The target is a gamma-glutamylcyclotransferase family protein, or possibly a single domain of one, and the binder is a nanobody (VHH).

Target sequence: MHSPALAITRTPLVAVYGTLKQGLRNHHWLEGATFVGRDHLTTATLYDLGRYPGAKAEPSRGVEVEVYRVDAQILADLDRLEDYRVRAPASGMYDRAIHDTAFGPAWLYLYNPDVTGHPAIHEGAWQPAG

Starting nanobody: QLQLVESGGGLVQAGGSMRLSCAASRNVIDYIMGWHRQAPGKQRELVAKIFSSLTHYADSVKGRFTISRDNTKNTVYLQMNSLKVEDTAVYYCAAPRSFHADEYWGQGTQVTVSS

Co-folded model of the target and the binder:
Amino acid sequence: MHSPALAITRTPLVAVYGTLKQGLRNHHWLEGATFVGRDHLTTATLYDLGRYPGAKAEPSRGVEVEVYRVDAQILADLDRLEDYRVRAPASGMYDRAIHDTAFGPAWLYLYNPDVTGHPAIHEGAWQPAG
Amino acid sequence: QLQLVESGGGLVQAGGSMRLSCAASRNVIDYIMGWHRQAPGKQRELVAKIFSSLTHYADSVKGRFTISRDNTKNTVYLQMNSLKVEDTAVYYCAAPRSFHADEYWGQGTQVTVSS
Repeated sequence: MHSPALAITRTPLVAVYGTLKQGLRNHHWLEGATFVGRDHLTTATLYDLGRYPGAKAEPSRGVEVEVYRVDAQILADLDRLEDYRVRAPASGMYDRAIHDTAFGPAWLYLYNPDVTGHPAIHEGAWQPAG
Repeated sequence: QLQLVESGGGLVQAGGSMRLSCAASRNVIDYIMGWHRQAPGKQRELVAKIFSSLTHYADSVKGRFTISRDNTKNTVYLQMNSLKVEDTAVYYCAAPRSFHADEYWGQGTQVTVSS
């Protein structure tokens, strides 16, 4: 269980893989954060849910993330926007956990609901439907 | 459960100003409150959103429109300045709780900008 204030003391980094990425529809909620760089994580698989993706903590061949440095307020806002529930993390739409990146450990949002029947993305970036 | 009622629309000359209000039936502090609009024959499009201290605007309205909220009145406002004929649309208030939650919508208020 990690409140934003405690979570930031472990790492100020957040890895994003979906609609928060540069050029996508929710990126503006990262105003004030510092872009650190891109990485590919082998510790997560993405699932294409249509309007947005979800990550599961499952091995992959490397899914693309963007890493941002955030403060406690931005992380608190992201937690509410992703429906992360500090007191009951499995009950929200997303949980979050620390995954290693080339820039250090980063928070990664992990999709709680079942993904049966949705396409898996084992490598590269999630692309919004065109 | 959550009801949203828009008001403040009407007829205005190009270059003029208008303020829309969205009254919510209960506290909406945890909601992403937003304004969308739909012109005749066009798809509904996002105009502005507000959440906590954060705001976002469509490029077509940046610098002209301002979204704000008064949580003590459960009301969200859209101040529209320097109005253009292309701003003519039905304006809808919307309130999803998160990126993924079901959205609540109002019935809309007509804004007509005449030249």

The site is formed mostly by helices and loops, where target residues such as Trp29, Tyr52 and Leu81 lie among charged ones such as Asp77, Arg80 and Glu82. Numbering runs sequentially along each chain and follows no antibody scheme. Every structure and binding outcome here is predicted, and none is measured.

Each variant is compared with its parent, the best design so far. The first parent, the starting nanobody, has no reliable position on the target.

## Positions 52, 99 and 100

Q: What happens with Ser52Thr in CDR2 plus Phe99Tyr and His100Trp in CDR3?

A: The combination is predicted to diminish binding and is dropped. Neither parent nor variant docks convincingly, so contacts cannot explain the difference.

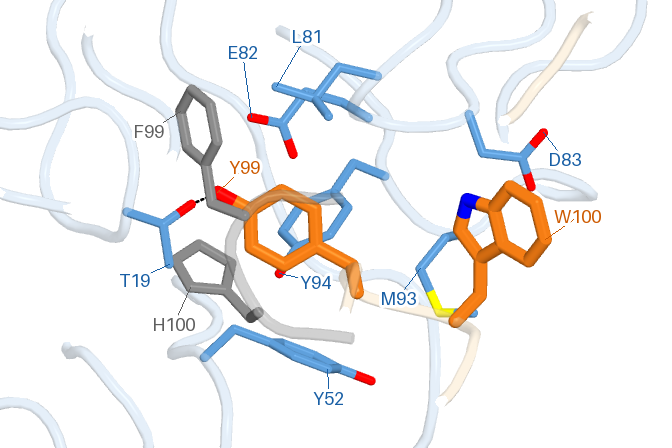
Phe99Tyr and His100Trp near target Tyr52, Leu81 and Tyr94, with the parent overlaid on the new pose (old side chains gray, new ones orange, target residues blue). Throughout, dashed lines are the polar contacts of just the one model drawn; the text goes by what most predictions agree on, which may be fewer bonds.

## Positions 29, 51 and 100

Q: How does the nanobody fare with Ile29Trp, Phe51Asp and His100Phe, one mutation in each CDR?

A: Predicted binding diminishes, and the starting design remains the parent. Placement on the target is still too uncertain to suggest a cause.

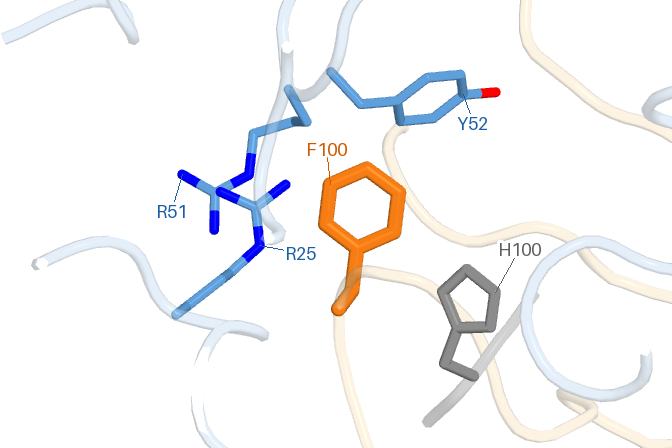
His100Phe near target Arg25, Arg51 and Tyr52, with the parent overlaid on the new pose.

## Positions 30, 54 and 99

Q: What about Asp30Asn in CDR1, Leu54Lys in CDR2 and Phe99Leu in CDR3?

A: Together they are predicted to boost binding greatly, and all are carried forward. A defined interface appears. Binder Lys54 lies against target Trp29 and Glu31 and forms a salt bridge with Asp77. Binder Leu99 nestles against target Asn26 and Leu81, with a backbone-to-backbone hydrogen bond to the latter, while binder Asn30 only grazes target Arg80. Lysine plausibly suits the acidic patch and leucine the nonpolar Leu81, but no single mutation can take the credit.

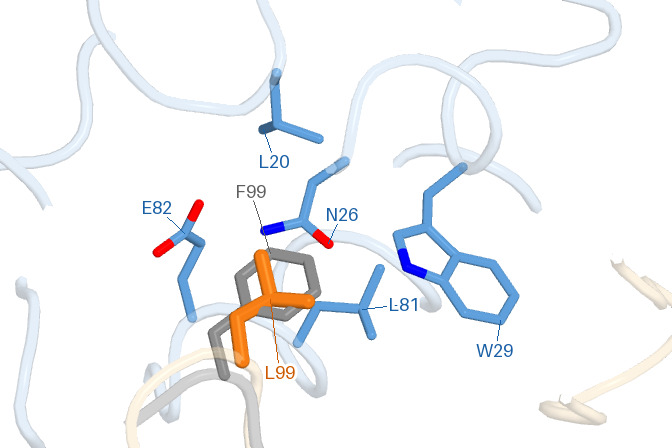
Phe99Leu among target Asn26, Trp29 and Leu81.

## Position 100

Q: What does His100Tyr do in CDR3?

A: It is predicted to boost binding and joins the parent. Histidine rests against target Tyr52, Met93 and Tyr94. Tyrosine keeps the aromatic neighbors and trades Met93 for packing and a hydrogen bond with target Thr19. Its longer reach and hydroxyl group may fit this partly aromatic, partly polar patch better.

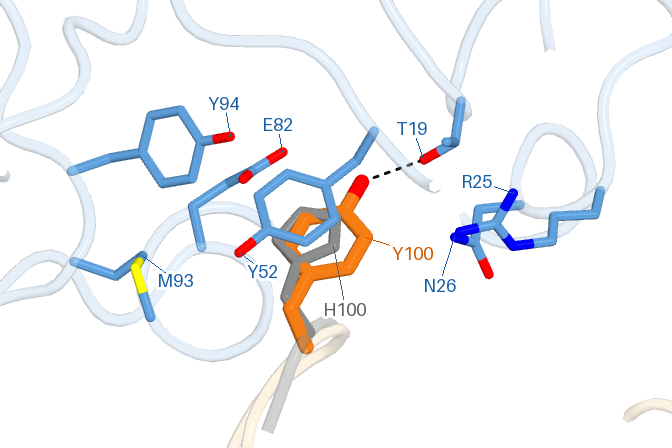
His100Tyr beside target Thr19, Tyr52, Met93 and Tyr94.

## Position 97

Q: What follows from reversing a CDR3 charge with Arg97Glu?

A: Binding is predicted to diminish sharply, so arginine stays. Although arginine sits near the like-charged target Arg85, replacing it shifts the pose, and glutamate merely brushes target Arg25, Asn26 and Arg51. Binder Leu99 picks up target Tyr52 and Glu82 but loses Asn26 and its backbone bond to Leu81. Binder Asn30 also loses a backbone hydrogen bond to target Arg80. The rearrangement may outweigh any relief from repulsion in this parent.

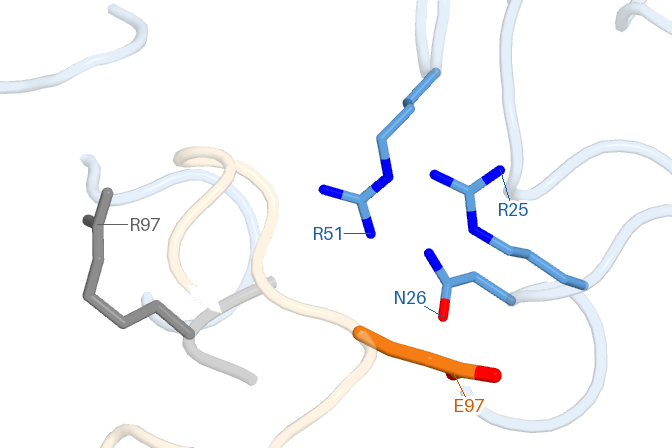
Arg97Glu near target Arg25, Asn26 and Arg51, with the parent overlaid on the new pose.

## Position 54

Q: How does Lys54Tyr in CDR2 affect the design?

A: This mutation is predicted to diminish binding severely and is discarded. Lysine offers a salt bridge to target Asp77, a hydrogen bond to the Glu31 backbone and packing against Trp29 and Glu31. With tyrosine, the nanobody has no dependable pose. Loss of the positive charge is a likely cause, though the ring's bulk may contribute.

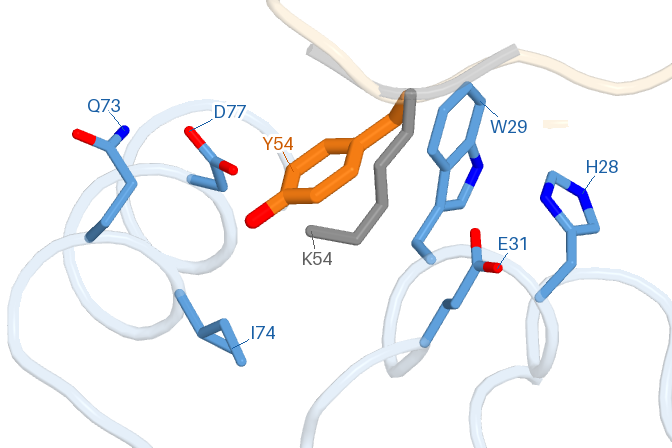
Lys54Tyr near target Trp29, Glu31 and Asp77, with the variant overlaid on the parent's pose.

## Positions 29, 53 and 98

Q: What comes of Ile29Val, Ser53Thr and Ser98Asn, spread across the three CDRs?

A: Predicted binding is about unchanged, and the parent stands. Binder positions 29 and 53 make no lasting contact before or after. Asn98 keeps serine's contact with target Asp83 and adds Leu81, while binder Tyr100 exchanges target Thr19 for Glu82 and Met93. These gains and losses may cancel.

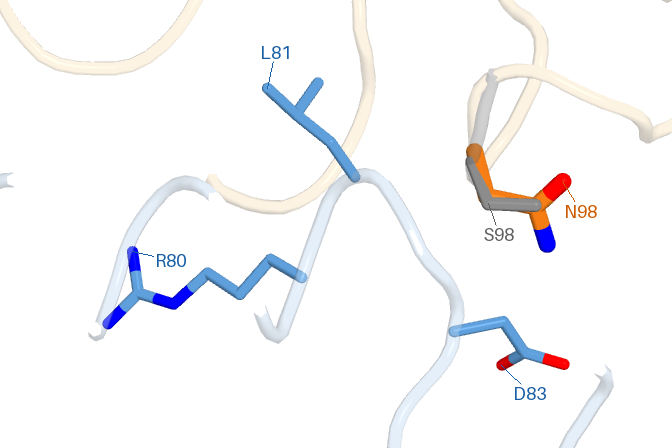
Ser98Asn beside target Arg80, Leu81 and Asp83.

## Positions 53, 98 and 102

Q: What if Ser53Thr and Ser98Asn come with Asp102Glu in CDR3?

A: Modelled binding stays about level, so none is kept. Binder residues 53 and 102 have no steady target partner in either form. Asn98 and Tyr100 rearrange as in the previous variant, and binder Asn30 loses its backbone bond to target Arg80.

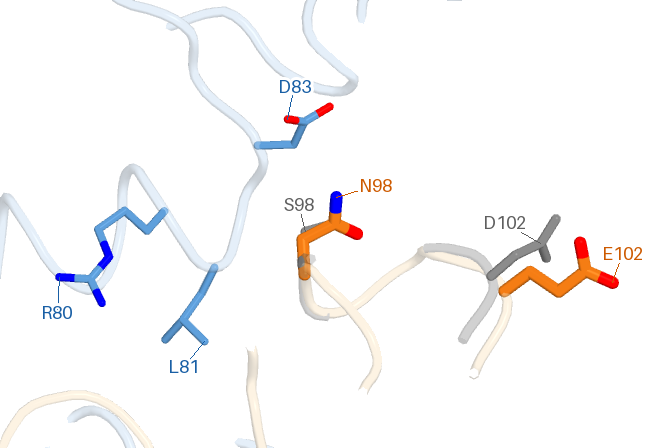
Ser98Asn and Asp102Glu with target Arg80, Leu81 and Asp83.

## Positions 54 and 100

Q: What is the effect of pairing Lys54Phe with Tyr100Val?

A: The pair is predicted to diminish binding drastically and is set aside. No trustworthy pose remains. Phenylalanine cannot form lysine's salt bridge to target Asp77, and valine lacks the ring and hydroxyl that engage target Tyr52, Tyr94 and Thr19. Either loss could be responsible.

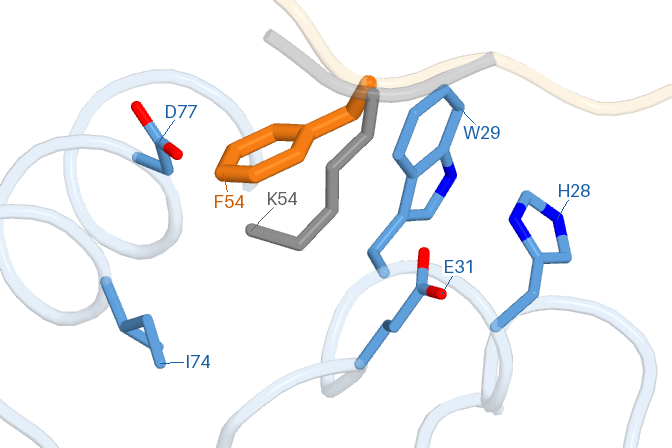
Lys54Phe near target Trp29, Glu31 and Asp77, with the variant overlaid on the parent's pose.

## Position 98

Q: What does Ser98Asn do alone?

A: It leaves predicted binding much the same, and serine stays. Either side chain rests against target Asp83. Binder Tyr100 gains target Glu82 and Met93 but stops packing against Thr19, and binder Asn30 loses its backbone bond to target Arg80, apparently an even trade.

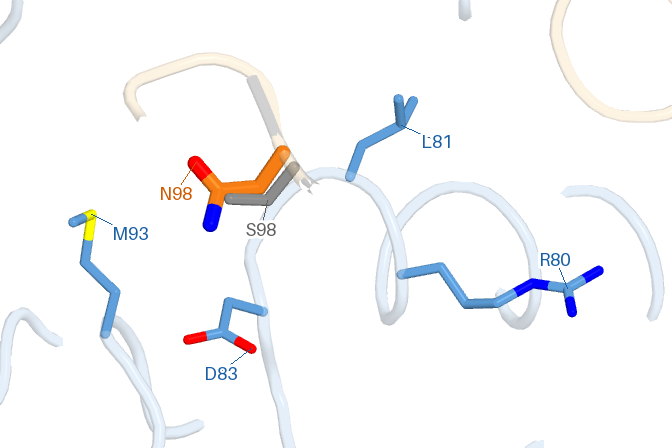
Ser98Asn with target Arg80, Leu81, Asp83 and Met93.

## Positions 49 and 51

Q: How do Lys49Asp and Phe51Tyr play out in CDR2?

A: They are predicted to diminish binding steeply, and neither is retained. Binder residue 49 still touches target Trp29. The ring at 51 keeps target Trp29, Asp77 and Arg80 but loses Leu81, and other losses include binder Ser52's hydrogen bond to Asp77. An added hydroxyl may suit the nonpolar contact poorly, or a new negative charge may be unwelcome near the acidic patch.

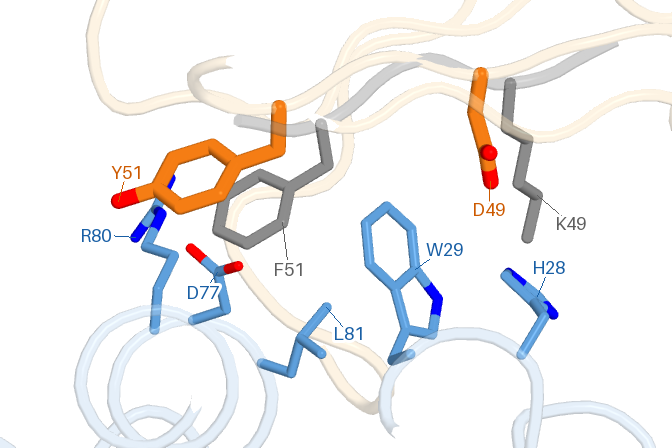
Phe51Tyr and Lys49Asp near target Trp29, Asp77, Arg80 and Leu81.

## Positions 52 and 98

Q: What results from Ser52Lys in CDR2 with Ser98Gly in CDR3?

A: Expected binding diminishes greatly, so the parent is unchanged. Lysine replaces serine's hydrogen bond to target Asp77 with a salt bridge. However, Gly98 gives up target Asp83 and only skims Arg80 and Leu81, while binder Ile32 loses target Trp29. Crowding by lysine or a looser CDR3 could explain why an extra salt bridge is not enough.

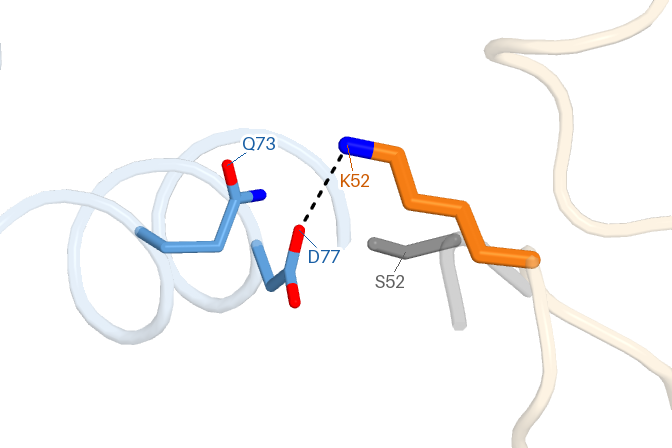
Ser52Lys beside target Gln73 and Asp77.

## Position 99

Q: What happens when CDR3 takes Leu99Gln?

A: The swap is predicted to diminish binding strongly, and leucine stays. Glutamine hydrogen-bonds to target Thr19, Asn26 and Glu82 and still touches Leu81. Yet the backbone bond to Leu81 disappears, as does binder Ile32's contact with target Trp29. Polar groups must shed water to enter an interface, and the new bonds may not repay that cost.

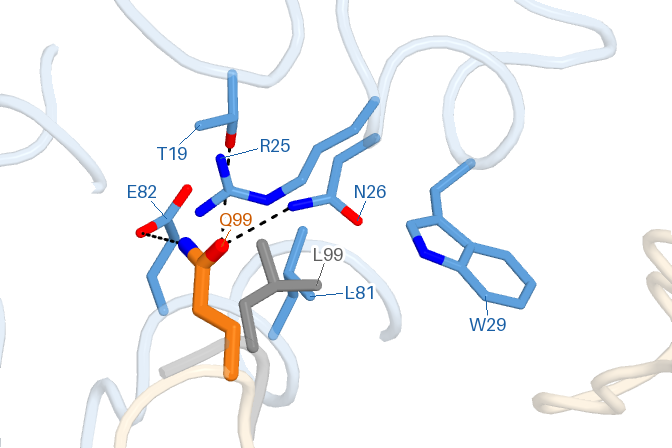
Leu99Gln among target Thr19, Asn26, Leu81 and Glu82.

## Positions 96 and 98

Q: What if Pro96Ala accompanies Ser98Asn in CDR3?

A: This pairing is predicted to boost binding, and both mutations enter the parent. Neither proline nor alanine contacts the target steadily. Binder Asn98 touches target Leu81 and Asp83, and binder Tyr100 leaves target Thr19 for Met93 and a hydrogen bond to Glu82. Earlier Ser98Asn variants show similar contacts without benefit, so the gain appears to require Ala96, perhaps because removing proline's constraint lets the loop settle.

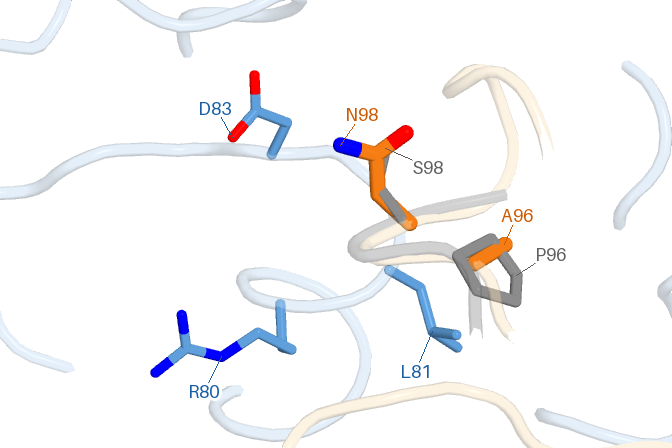
Ser98Asn and Pro96Ala with target Arg80, Leu81 and Asp83.

## Positions 97 and 102

Q: How does this parent respond to Arg97Glu with Asp102Glu?

A: Predicted binding hardly moves, and neither is adopted. Before and after, binder residue 97 only grazes target Arg80, and 102 has no stable contact. The earlier penalty for Arg97Glu therefore seems to depend on the surrounding loop.

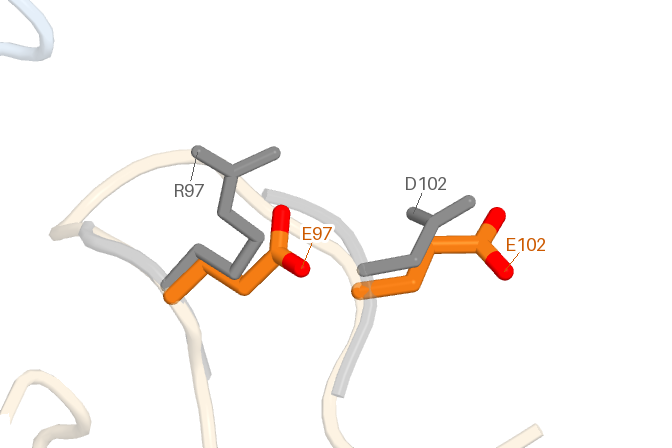
Arg97Glu and Asp102Glu, with no target residue near enough to draw.

## Positions 51, 97 and 100

Q: What do Phe51Glu, Arg97Tyr and Tyr100Asp do together?

A: Binding is predicted to diminish severely, and the variant is dropped. It can no longer be placed reliably. In the parent, Phe51 lies against target Trp29, Asp77, Arg80 and Leu81, and Tyr100 against target Tyr52, Glu82, Met93 and Tyr94, while Arg97 is peripheral. Replacing both rings with acids probably sacrifices packing and repels the target's carboxylates.

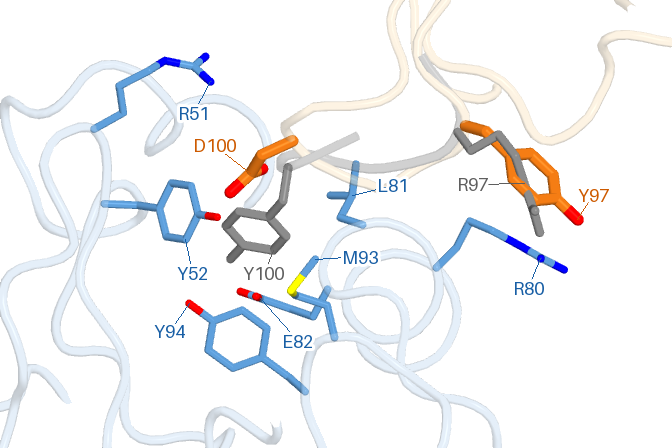
Arg97Tyr and Tyr100Asp near target Tyr52, Arg80 and Glu82, with the variant overlaid on the parent's pose.

## Positions 49 and 100

Q: Where do Lys49Gly and Tyr100Lys take the design?

A: They are predicted to diminish binding and are not kept. Gly49 retains little of lysine's contact with target Trp29. Binder Lys100 still meets target Tyr52, Met93 and Tyr94 and forms a salt bridge with Glu82, but binder Lys54 loses its bond to the target Glu31 backbone. The new charge pair may not compensate for poorer packing at either mutated position.

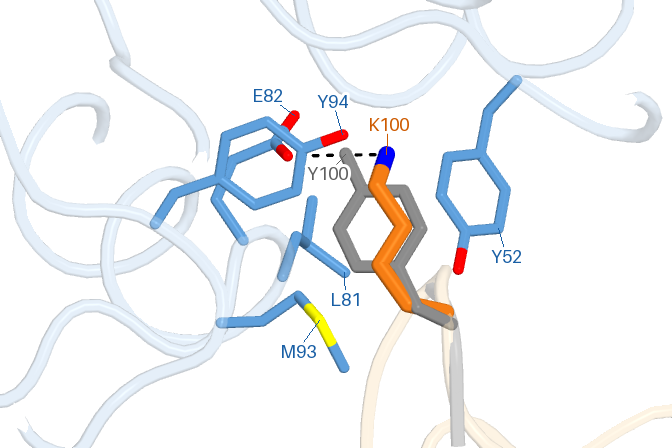
Tyr100Lys among target Tyr52, Glu82, Met93 and Tyr94.

## What the target wants

The best design carries Asp30Asn, Leu54Lys, Pro96Ala, Ser98Asn, Phe99Leu and His100Tyr. It has a confidently modelled interface and is predicted to bind far better than the starting nanobody.

Final sequence: QLQLVESGGGLVQAGGSMRLSCAASRNVINYIMGWHRQAPGKQRELVAKIFSSKTHYADSVKGRFTISRDNTKNTVYLQMNSLKVEDTAVYYCAAARNLYADEYWGQGTQVTVSS

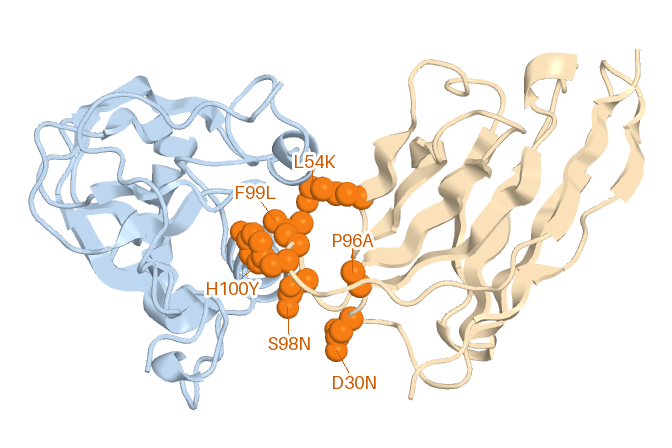
The final complex, with the target pale blue, the binder pale orange and side chains that differ from the start as orange spheres.

In CDR2, the predictions favor a positive Lys54 and a small, hydrogen-bonding Ser52 facing target Asp77. They also favor a nonpolar ring at 51, which joins binder Ile32 and Lys49 around target Trp29. The evidence for positions 49, 51 and 52 comes only from combined mutations.

In CDR3, they favor a hydrophobic Leu99 with its backbone bonded to target Leu81, an aromatic Tyr100 reaching target Tyr52, Glu82 and Tyr94, and Ala96 alongside Asn98. Conservative changes at binder positions 29, 53 and 102 appear to matter little.

The predictions argue against aromatic residues at 54, glutamine at 99, and combinations that put acids at 49, 51 or 100. Extra hydrogen bonds or salt bridges do not appear to help when they cost the established packing and backbone contacts.